# Tuning a nanobody against succinate dehydrogenase assembly factor 2

Our target is mitochondrial succinate dehydrogenase assembly factor 2 from Trichuris.

Target sequence, possibly a single domain: MHSKILSAVPRLVNLTSWRSCAQFTIPTRKAVPKDETLEVKRARLLYQSKKRGILENGILLGNFFSAYGSQLSPDQLATYDDLVNGGYPEWDLYYWICGLRPVPEEIKSDVLQMITVFVQGFRKKM

Starting nanobody, numbered sequentially along the chain: QVQLVETGGGLVQPGGSLRLSCTASGFSSTILFATWYRQAPGKQRELVAVILVDIDESNYTDSVRGRFTISRDNTKNMVYLQMNSLKPEDTAVYYCNVQGVSSWGQGTQVTVSS

Predicted structure:
């Protein structure tokens, strides 16, 4: 094992296990229901936010969406949906929302920044 | 219907400062979150700054971090963007938005040029 790998990824066991699982079983992007109302979409996204592949994301995204999900515009809800259902490895999502890794240009959004700001405040309370 | 009005833009030299203001008239709720965006000619609208008002936390796109500060005055339904150390790359029309608003204001032009 190279020391660089150990020092760069302190959560190696979780990251490695999750990445293997996520890559092997990368979820097919769920079809967006054609006639889904905004209220049904918000309820679905709340459930999906709480039920993540790693506990950390369920806590962070679940609390974010509980606090702000009702105030997101239809476009922001679509952006959030794309983020949480886009098939990204859960640990990459974790590092992005925690601001611990650069966010890829193609997924940058106001919604992702709002989540990052929320996580900043959430972690300060701990 | 909520109307977003951006003011405070202008022409400044590199290294100068501007303070943008955003008024959300007709908005009866307390502002929970607000954003600033900008759009340069021929480019897509890009995010500049976000504030979550209830927890008083903010963040910025990398190109403005340390130079711009987003803030608010909830007693007046106002949001601000303090822009310091302005660069020619900051030249754009600046727009604000607040939670629940799907429309855009006219924006305010910022031009940084020698």
């Amino acid at each position: 094992m190279h020391s660089k790998i150990l020092s760069a990824v302190p959560r190696l066991v979780n990251l490695t296990s999750w990445r293997s699982c996520a890559q092997f079983t990368i979820p097919t992007r769920k079809a967006v229901p054609k006639d889904e109302t905004l209220e049904v979409k918000r309820a679905r996204l709340l459930y999906q936010s709480k039920k993540r592949g790693i506990l950390e994301n369920g806590i962070l995204l679940g609390n974010f969406f509980s606090a702000y999900g009702s105030q997101l515009s239809p476009d922001q809800l679509a952006t959030y949906d794309d983020l949480v259902n886009g098939g990204y490895p859960e640990w990459d999502l974790y590092y992005w929302i925690c601001g611990l890794r650069p966010v890829p240009e193609e997924i940058k959004s106001d919604v992702l920044q709002m989540i990052t700001v929320f996580v900043q405040g959430f972690r300060k309370k701990m | 219907q909520v109307q977003l009005v951006e003011t405070g833009g202008g022409l400044v030299q590199p290294g100068g400062s501007l303070r943008l203001s955003c008024t959300a008239s007709g908005f009866s709720s307390t502002i929970l979150f607000a954003t600033w965006y900008r759009q340069a000619p021929g480019k897509q609208r890009e995010l500049v700054a976000v504030i979550l008002v209830d927890i008083d936390e903010s963040n910025y796109t990398d190109s403005v971090r340390g130079r711009f500060t987003i803030s608010r005055d909830n007693t007046k339904n106002m949001v601000y963007l303090q822009m310091n150390s302005l660069k020619p790359e900051d030249t754009a029309v600046y727009y604000c938005n607040v939670q629940g608003v799907s429309s855009w204001g006219q924006g305010t032009q910022v031009t940084v040029s020698s």

All the structures and effects we discuss come from modelling, and none has been checked by experiment.

## F33Y + N59S

We begin with the starting nanobody as our baseline. Its F33, in CDR1, rests against target Y68, Q71, L72 and M114, while N59, in CDR2, hydrogen-bonds to target Q120. F33Y + N59S is predicted to impair binding, so we keep the baseline. The model cannot place this variant reliably, which leaves us no contacts to explain why.

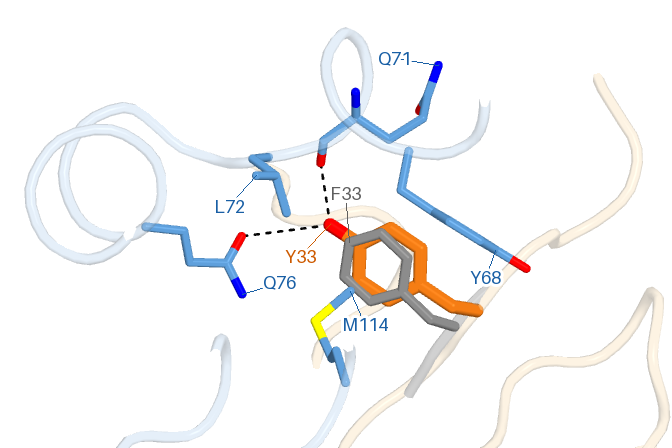
F33Y near target Y68, Q71, L72, Q76 and M114, with the old side chain gray, the new one orange and target residues blue. Dashes in these pictures mark polar contacts in a single prediction; a bond that most other predictions lack is treated as absent in the text.

## E57R + N59S

Now we pair N59S with E57R. The binder's E57, also in CDR2, hydrogen-bonds to target Q120, touches G121 and forms a salt bridge with K124. This variant is predicted to be advantageous and becomes the baseline.

S59 hydrogen-bonds to target Q113, and R57 lies against target V117 and G121. Binder L52 gains contact with target M114, while V50 and I55 lose their hold on target V117 and F118, respectively. Notice that we trade a salt bridge for like charges near K124. The contacts don't readily explain the gain, but they suggest the bridge is dispensable.

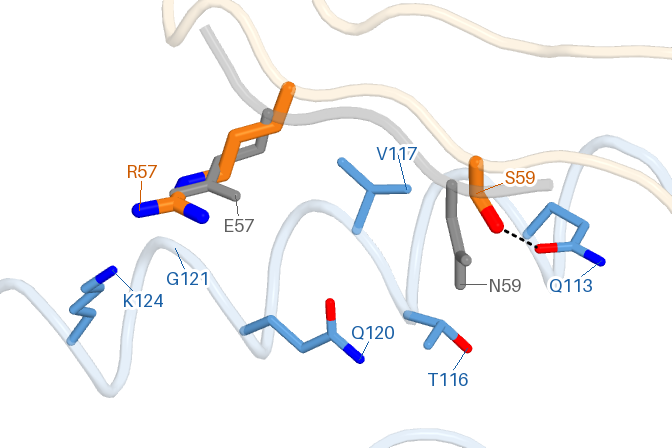
E57R + N59S beside target Q113, V117, Q120, G121 and K124.

## L32I + V50M

Binder L32, in CDR1, touches target Q71, and V50, in CDR2, touches target M114. With L32I + V50M, the nanobody is less likely to bind, by the model, and we drop both mutations. Yet I32 adds target Y68 and M50 adds target D110. More contact need not mean a better fit: perhaps methionine is too long here, or sits poorly beside a charged carboxylate.

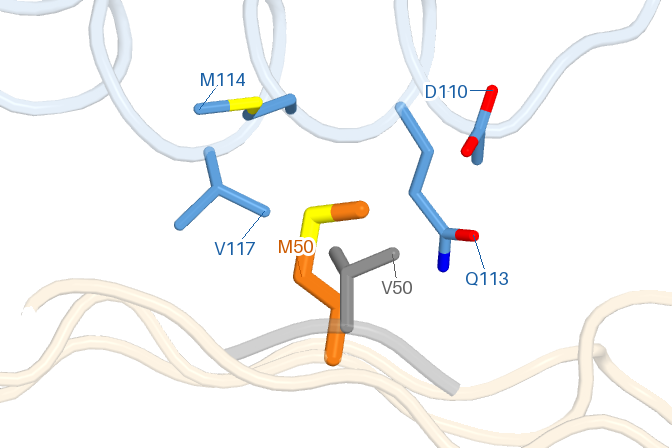
V50M with target D110, Q113, M114 and V117.

## D54G + Q99F

In CDR2, D54 lies against target Y68 and hydrogen-bonds to it. In CDR3, Q99 leans on target Q71. D54G + Q99F is predicted to be severely damaging, and the baseline stands. No dependable complex emerges, so either the missing hydrogen-bond acceptor or the bulky ring could be responsible.

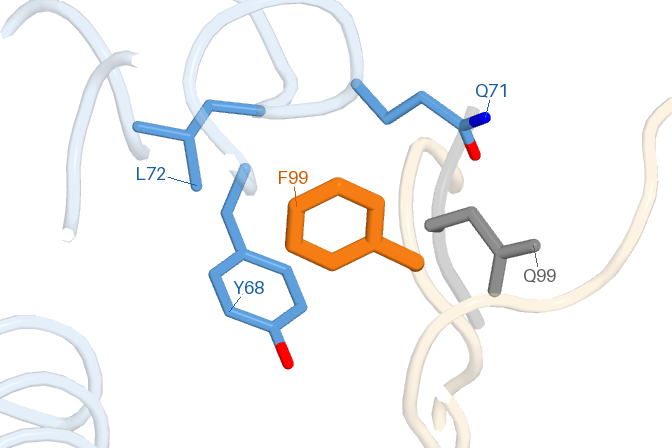
Q99F near target Y68, Q71 and L72.

## L32Y + L52I

Here we mutate L32, the neighbor of target Q71, along with CDR2's L52, which nestles among target Y68, M114, V117 and F118. The model predicts that L32Y + L52I greatly impairs binding, and we discard it. The binding position is uncertain. Tyrosine may crowd its site, or isoleucine, which branches closer to the backbone, may fit that hydrophobic patch poorly.

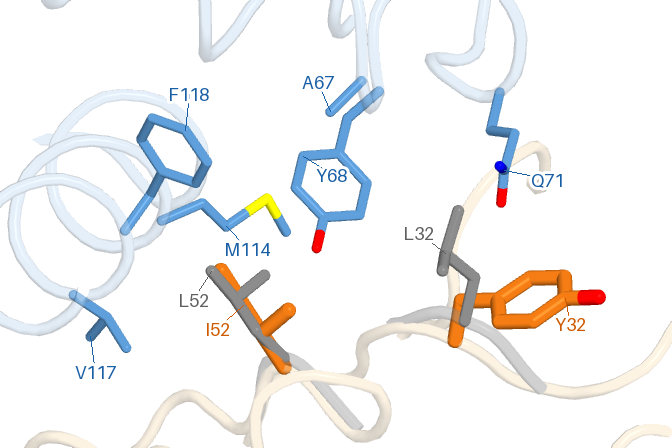
L32Y + L52I with target Y68, Q71, M114, V117 and F118.

## T35V + I55F

T35, in CDR1, has no lasting contact with the target, and I55, in CDR2, only grazes target Y68, V117 and F118. T35V + I55F is far less likely to bind, by the model, and is set aside. With no trustworthy structure, we can only speculate that the ring lacks room or that the threonine hydroxyl helps shape the nanobody.

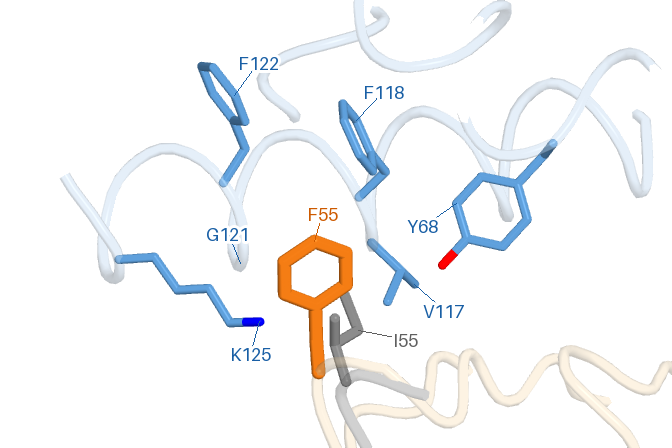
I55F near target Y68, V117 and F118.

## D54A + S59N

This variant replaces binder D54 and S59, which hydrogen-bond to target Y68 and Q113, respectively. D54A + S59N is predicted to be very damaging, so the baseline holds. The model finds no convincing arrangement. Like glycine, alanine cannot supply the aspartate's hydrogen bond, though the accompanying mutation may matter too.

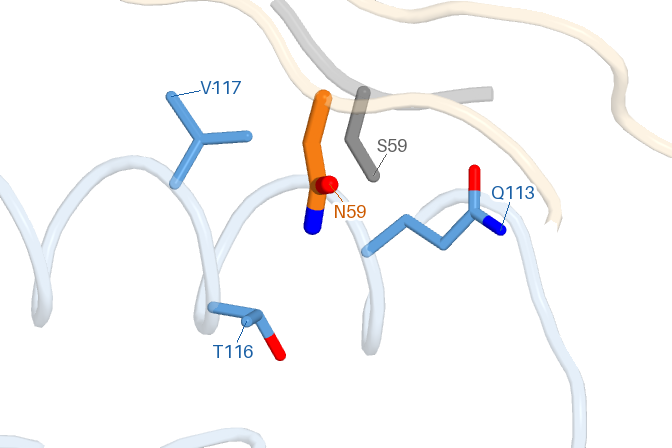
S59N beside target Q113, T116 and V117.

## F33W + R57N

Binder F33 sits among target Y68, Q71, L72 and M114, and R57 lies along target V117 and G121, near K124. A large impairment of binding is predicted for F33W + R57N, and neither mutation stays. The complex is too uncertain to read, but tryptophan may be oversized, and asparagine offers less nonpolar surface than arginine's long stem.

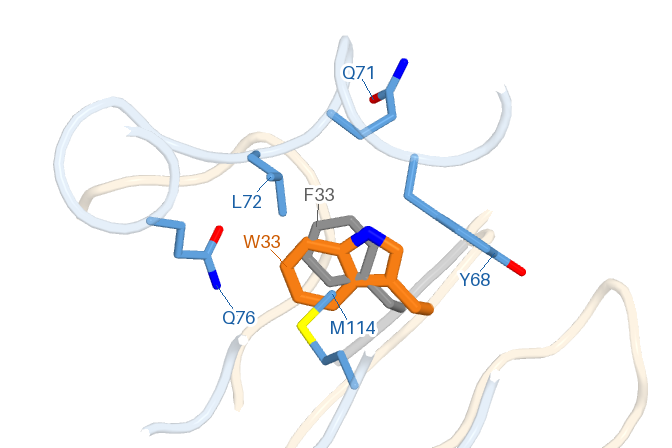
F33W with target Y68, Q71, L72, Q76 and M114.

## L32V + Q99N

Binder L32 and Q99 both touch target Q71, which lies in a loop. L32V + Q99N shortens each by one carbon. It is predicted to improve binding, and we adopt it as the baseline.

Both residues still touch Q71, V32 also reaches target Y68, and binder I55 regains target F118. Meanwhile, binder F33 loses target Y68, V50 loses target M114, and G100 loses its backbone hydrogen bond with target Q71. Smaller side chains may settle more comfortably against this loop, though we cannot credit either alone.

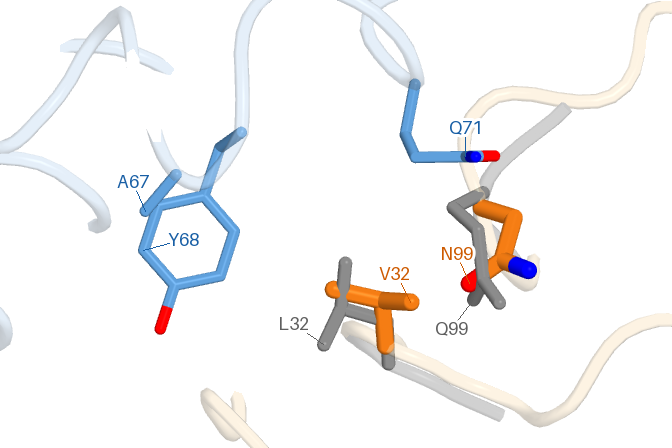
L32V + Q99N beside target A67, Y68 and Q71.

## D54N + S59N

Binder D54 still hydrogen-bonds to target Y68, while S59 bonds to target Q113 and touches V117. D54N + S59N is predicted to be damaging, and we leave it behind. Both asparagines merely brush those partners, both hydrogen bonds disappear, and binder I55 loses target F118. A similar polar group is apparently not enough, since hydrogen bonds depend on reach and direction.

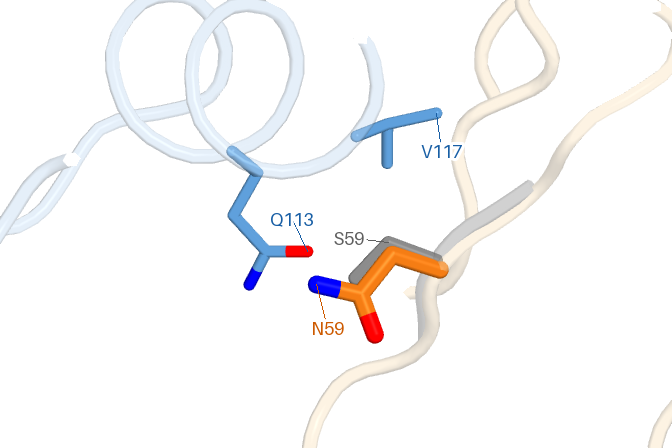
S59N next to target Q113 and V117.

## F33Y + R57L

At this point, binder F33 contacts target Q71, L72 and M114, and R57 touches target G121, with its positive charge near K124. F33Y + R57L is more likely to bind, by the model, and becomes our baseline.

Y33 lies against target Y68, Q71 and M114, and hydrogen-bonds to Q76 and the backbone of Q71. L57 rests on target Q120. Binder D54 and I55 lose packing with target Y68 and F118, respectively. The added hydroxyl plausibly anchors the ring, while leucine removes the charge repulsion. Remember that F33Y was part of an unfavorable variant earlier, so its surroundings seem to matter.

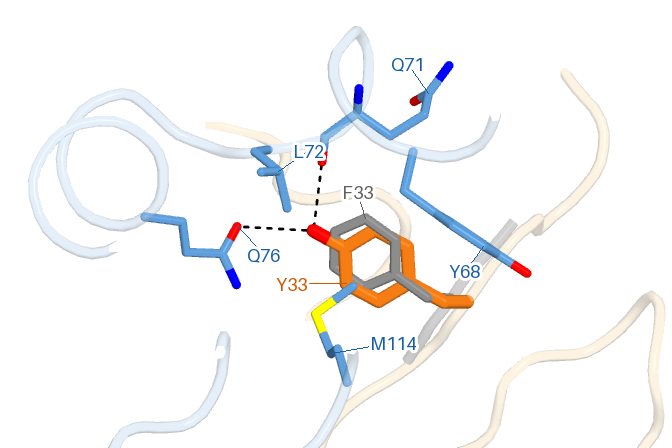
F33Y among target Y68, Q71, L72, Q76 and M114.

## Y33F + S59N

Next we replace Y33, bonded to target Q71 and Q76, and S59, bonded to target Q113. Y33F + S59N is predicted to impair binding sharply, so we keep the baseline. F33 touches target Q71, L72 and M114 but makes neither hydrogen bond. N59 bonds to both the side chain and backbone of Q113. That makes the missing tyrosine hydroxyl the likelier cause, although this pair cannot prove it.

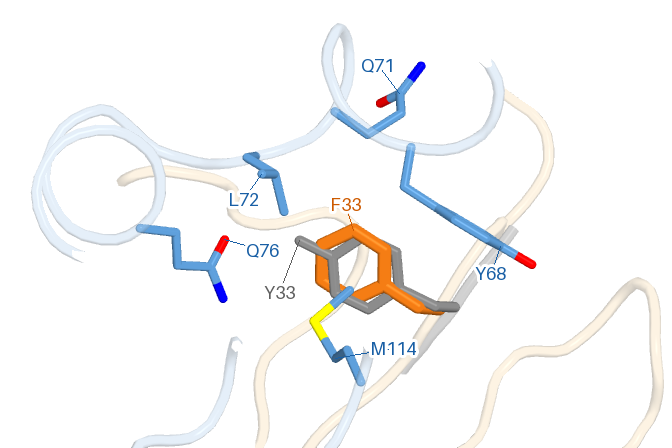
Y33F with target Y68, Q71, L72, Q76 and M114.

## S29D + D56N

Neither S29, in CDR1, nor D56, in CDR2, is in steady contact with the target. S29D + D56N is predicted to be tolerated, with about the same outcome, and the baseline is unchanged. The new residues also make no lasting contact, which probably explains why moving a charge between them matters so little.

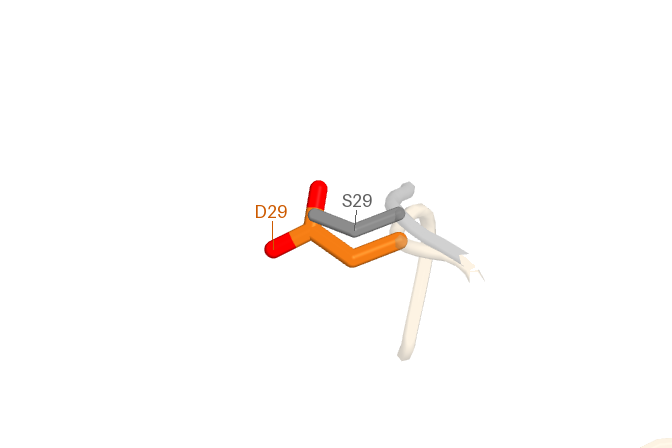
S29D, with no target residue close enough to draw.

## L57R + S59N

Binder L57 rests on target Q120, and S59 meets target Q113 and V117. With L57R + S59N, binding is predicted to be impaired, and we retain leucine and serine. N59 preserves the serine's contacts, whereas R57 touches target G121 and brings positive charge back beside K124. Repulsion is a reasonable explanation, but every variant carrying S59N has fallen short, so asparagine may contribute.

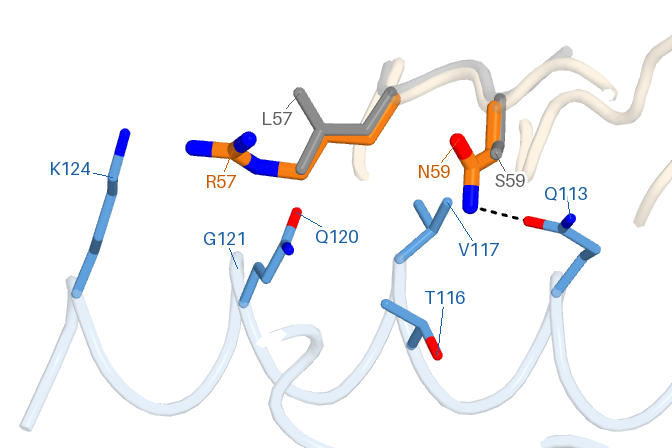
L57R + S59N beside target Q113, V117, Q120, G121 and K124.

## V32W + Y33N

Binder V32 now touches only target Y68, next to Y33 and its bonds to target Q71 and Q76. V32W + Y33N is predicted to be highly damaging and is not kept.

W32 takes over the aromatic site among target Y68, Q71, L72 and M114, leaving N33 only M114. The nanobody shifts: framework Y37 loses its hydrogen bond and packing with target D110, and N99 loses target Q71. Moving the ring along by one residue seems to pull the interface out of register.

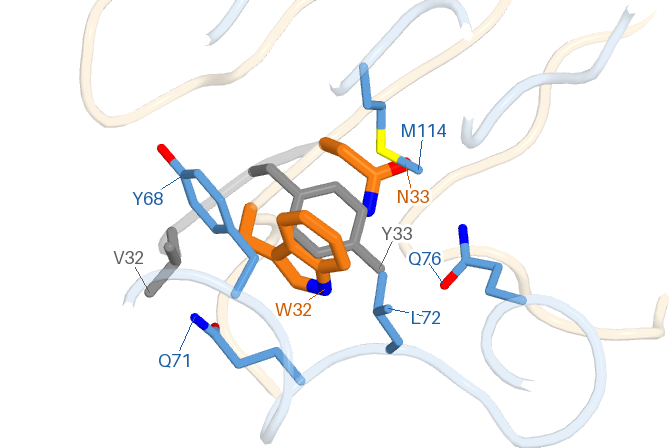
V32W + Y33N with target Y68, Q71, L72, Q76 and M114.

## Y33R + G100R

We mutate Y33, with its ring against target Y68, Q71 and M114, together with G100 in CDR3, which skims target Q71, S73 and Q76. By the model, Y33R + G100R is much less likely to bind, so the baseline remains. No reliable complex is found. Two long, charged side chains may be hard to accommodate where a ring and a glycine sat.

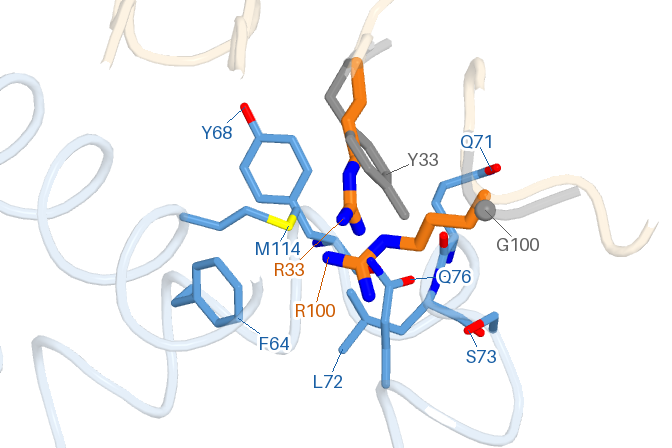
Y33R + G100R laid onto the baseline's pose, near target Y68, Q71, S73, Q76 and M114.

## L57V + S58M

In CDR2, L57 contacts target Q120, and S58 lightly touches target V117. L57V + S58M is predicted to impair binding substantially, and we pass it over. V57 meets V117 instead of Q120, and M58 only brushes both. Valine may be too short, but these modest changes don't account for so large an effect.

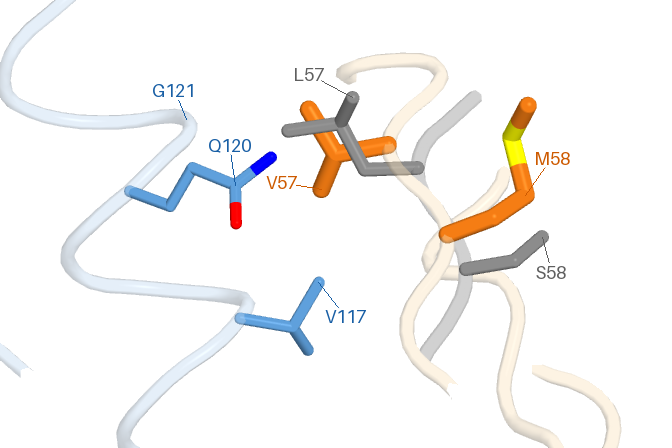
L57V + S58M beside target V117, Q120 and G121.

## L52Y + N99L

Binder L52 fills the space by target Y68, V117 and F118, and N99 touches target Q71. L52Y + N99L is predicted to be strongly damaging, leaving the baseline in place. The model cannot position it with confidence. Tyrosine may overfill the patch, or leucine may suit the polar loop poorly.

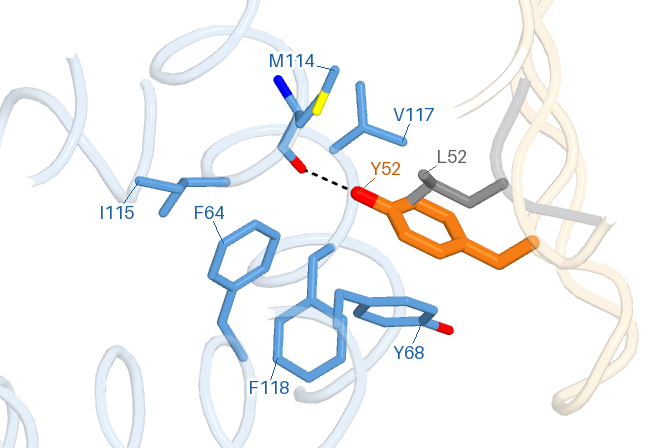
L52Y among target Y68, M114, V117 and F118.

## What this target wants

Our best design carries L32V + F33Y + E57L + N59S + Q99N. It is far more likely to bind than the starting nanobody, by the model, and its predicted interface is confident.

Its sequence: QVQLVETGGGLVQPGGSLRLSCTASGFSSTIVYATWYRQAPGKQRELVAVILVDIDLSSYTDSVRGRFTISRDNTKNMVYLQMNSLKPEDTAVYYCNVNGVSSWGQGTQVTVSS

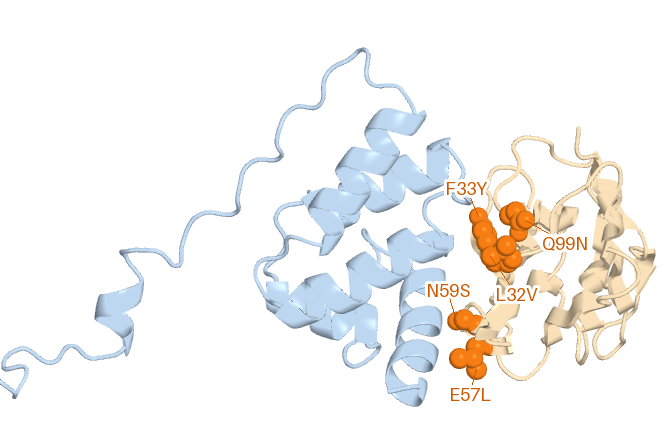
The whole final complex, with the target pale blue, the binder pale orange and side chains that differ from the start as orange spheres.

Since mutations came in pairs, each preference is an inference. Around the target's Q71 loop and the helix residues Y68 and Q76, the predictions favor tyrosine at binder position 33, offering both a ring and a hydrogen-bonding hydroxyl, supported by compact V32 and small, polar N99.

Along the target helix bearing D110 to Q120, they favor leucine at binder position 52 against V117, F118 and nearby Y68, an uncharged leucine at 57 against Q120, and serine at 59 bonded to Q113. Framework Y37 and L47, never mutated here, complete the interface at target D110 and, for L47, Q113.

The predictions argue against bulky rings at binder positions 32, 52, 55 and 99, against replacing Y33 or D54, and against positive charge beside target K124. Above all, they favor side chains of the right size and reach over those that simply touch more of the target.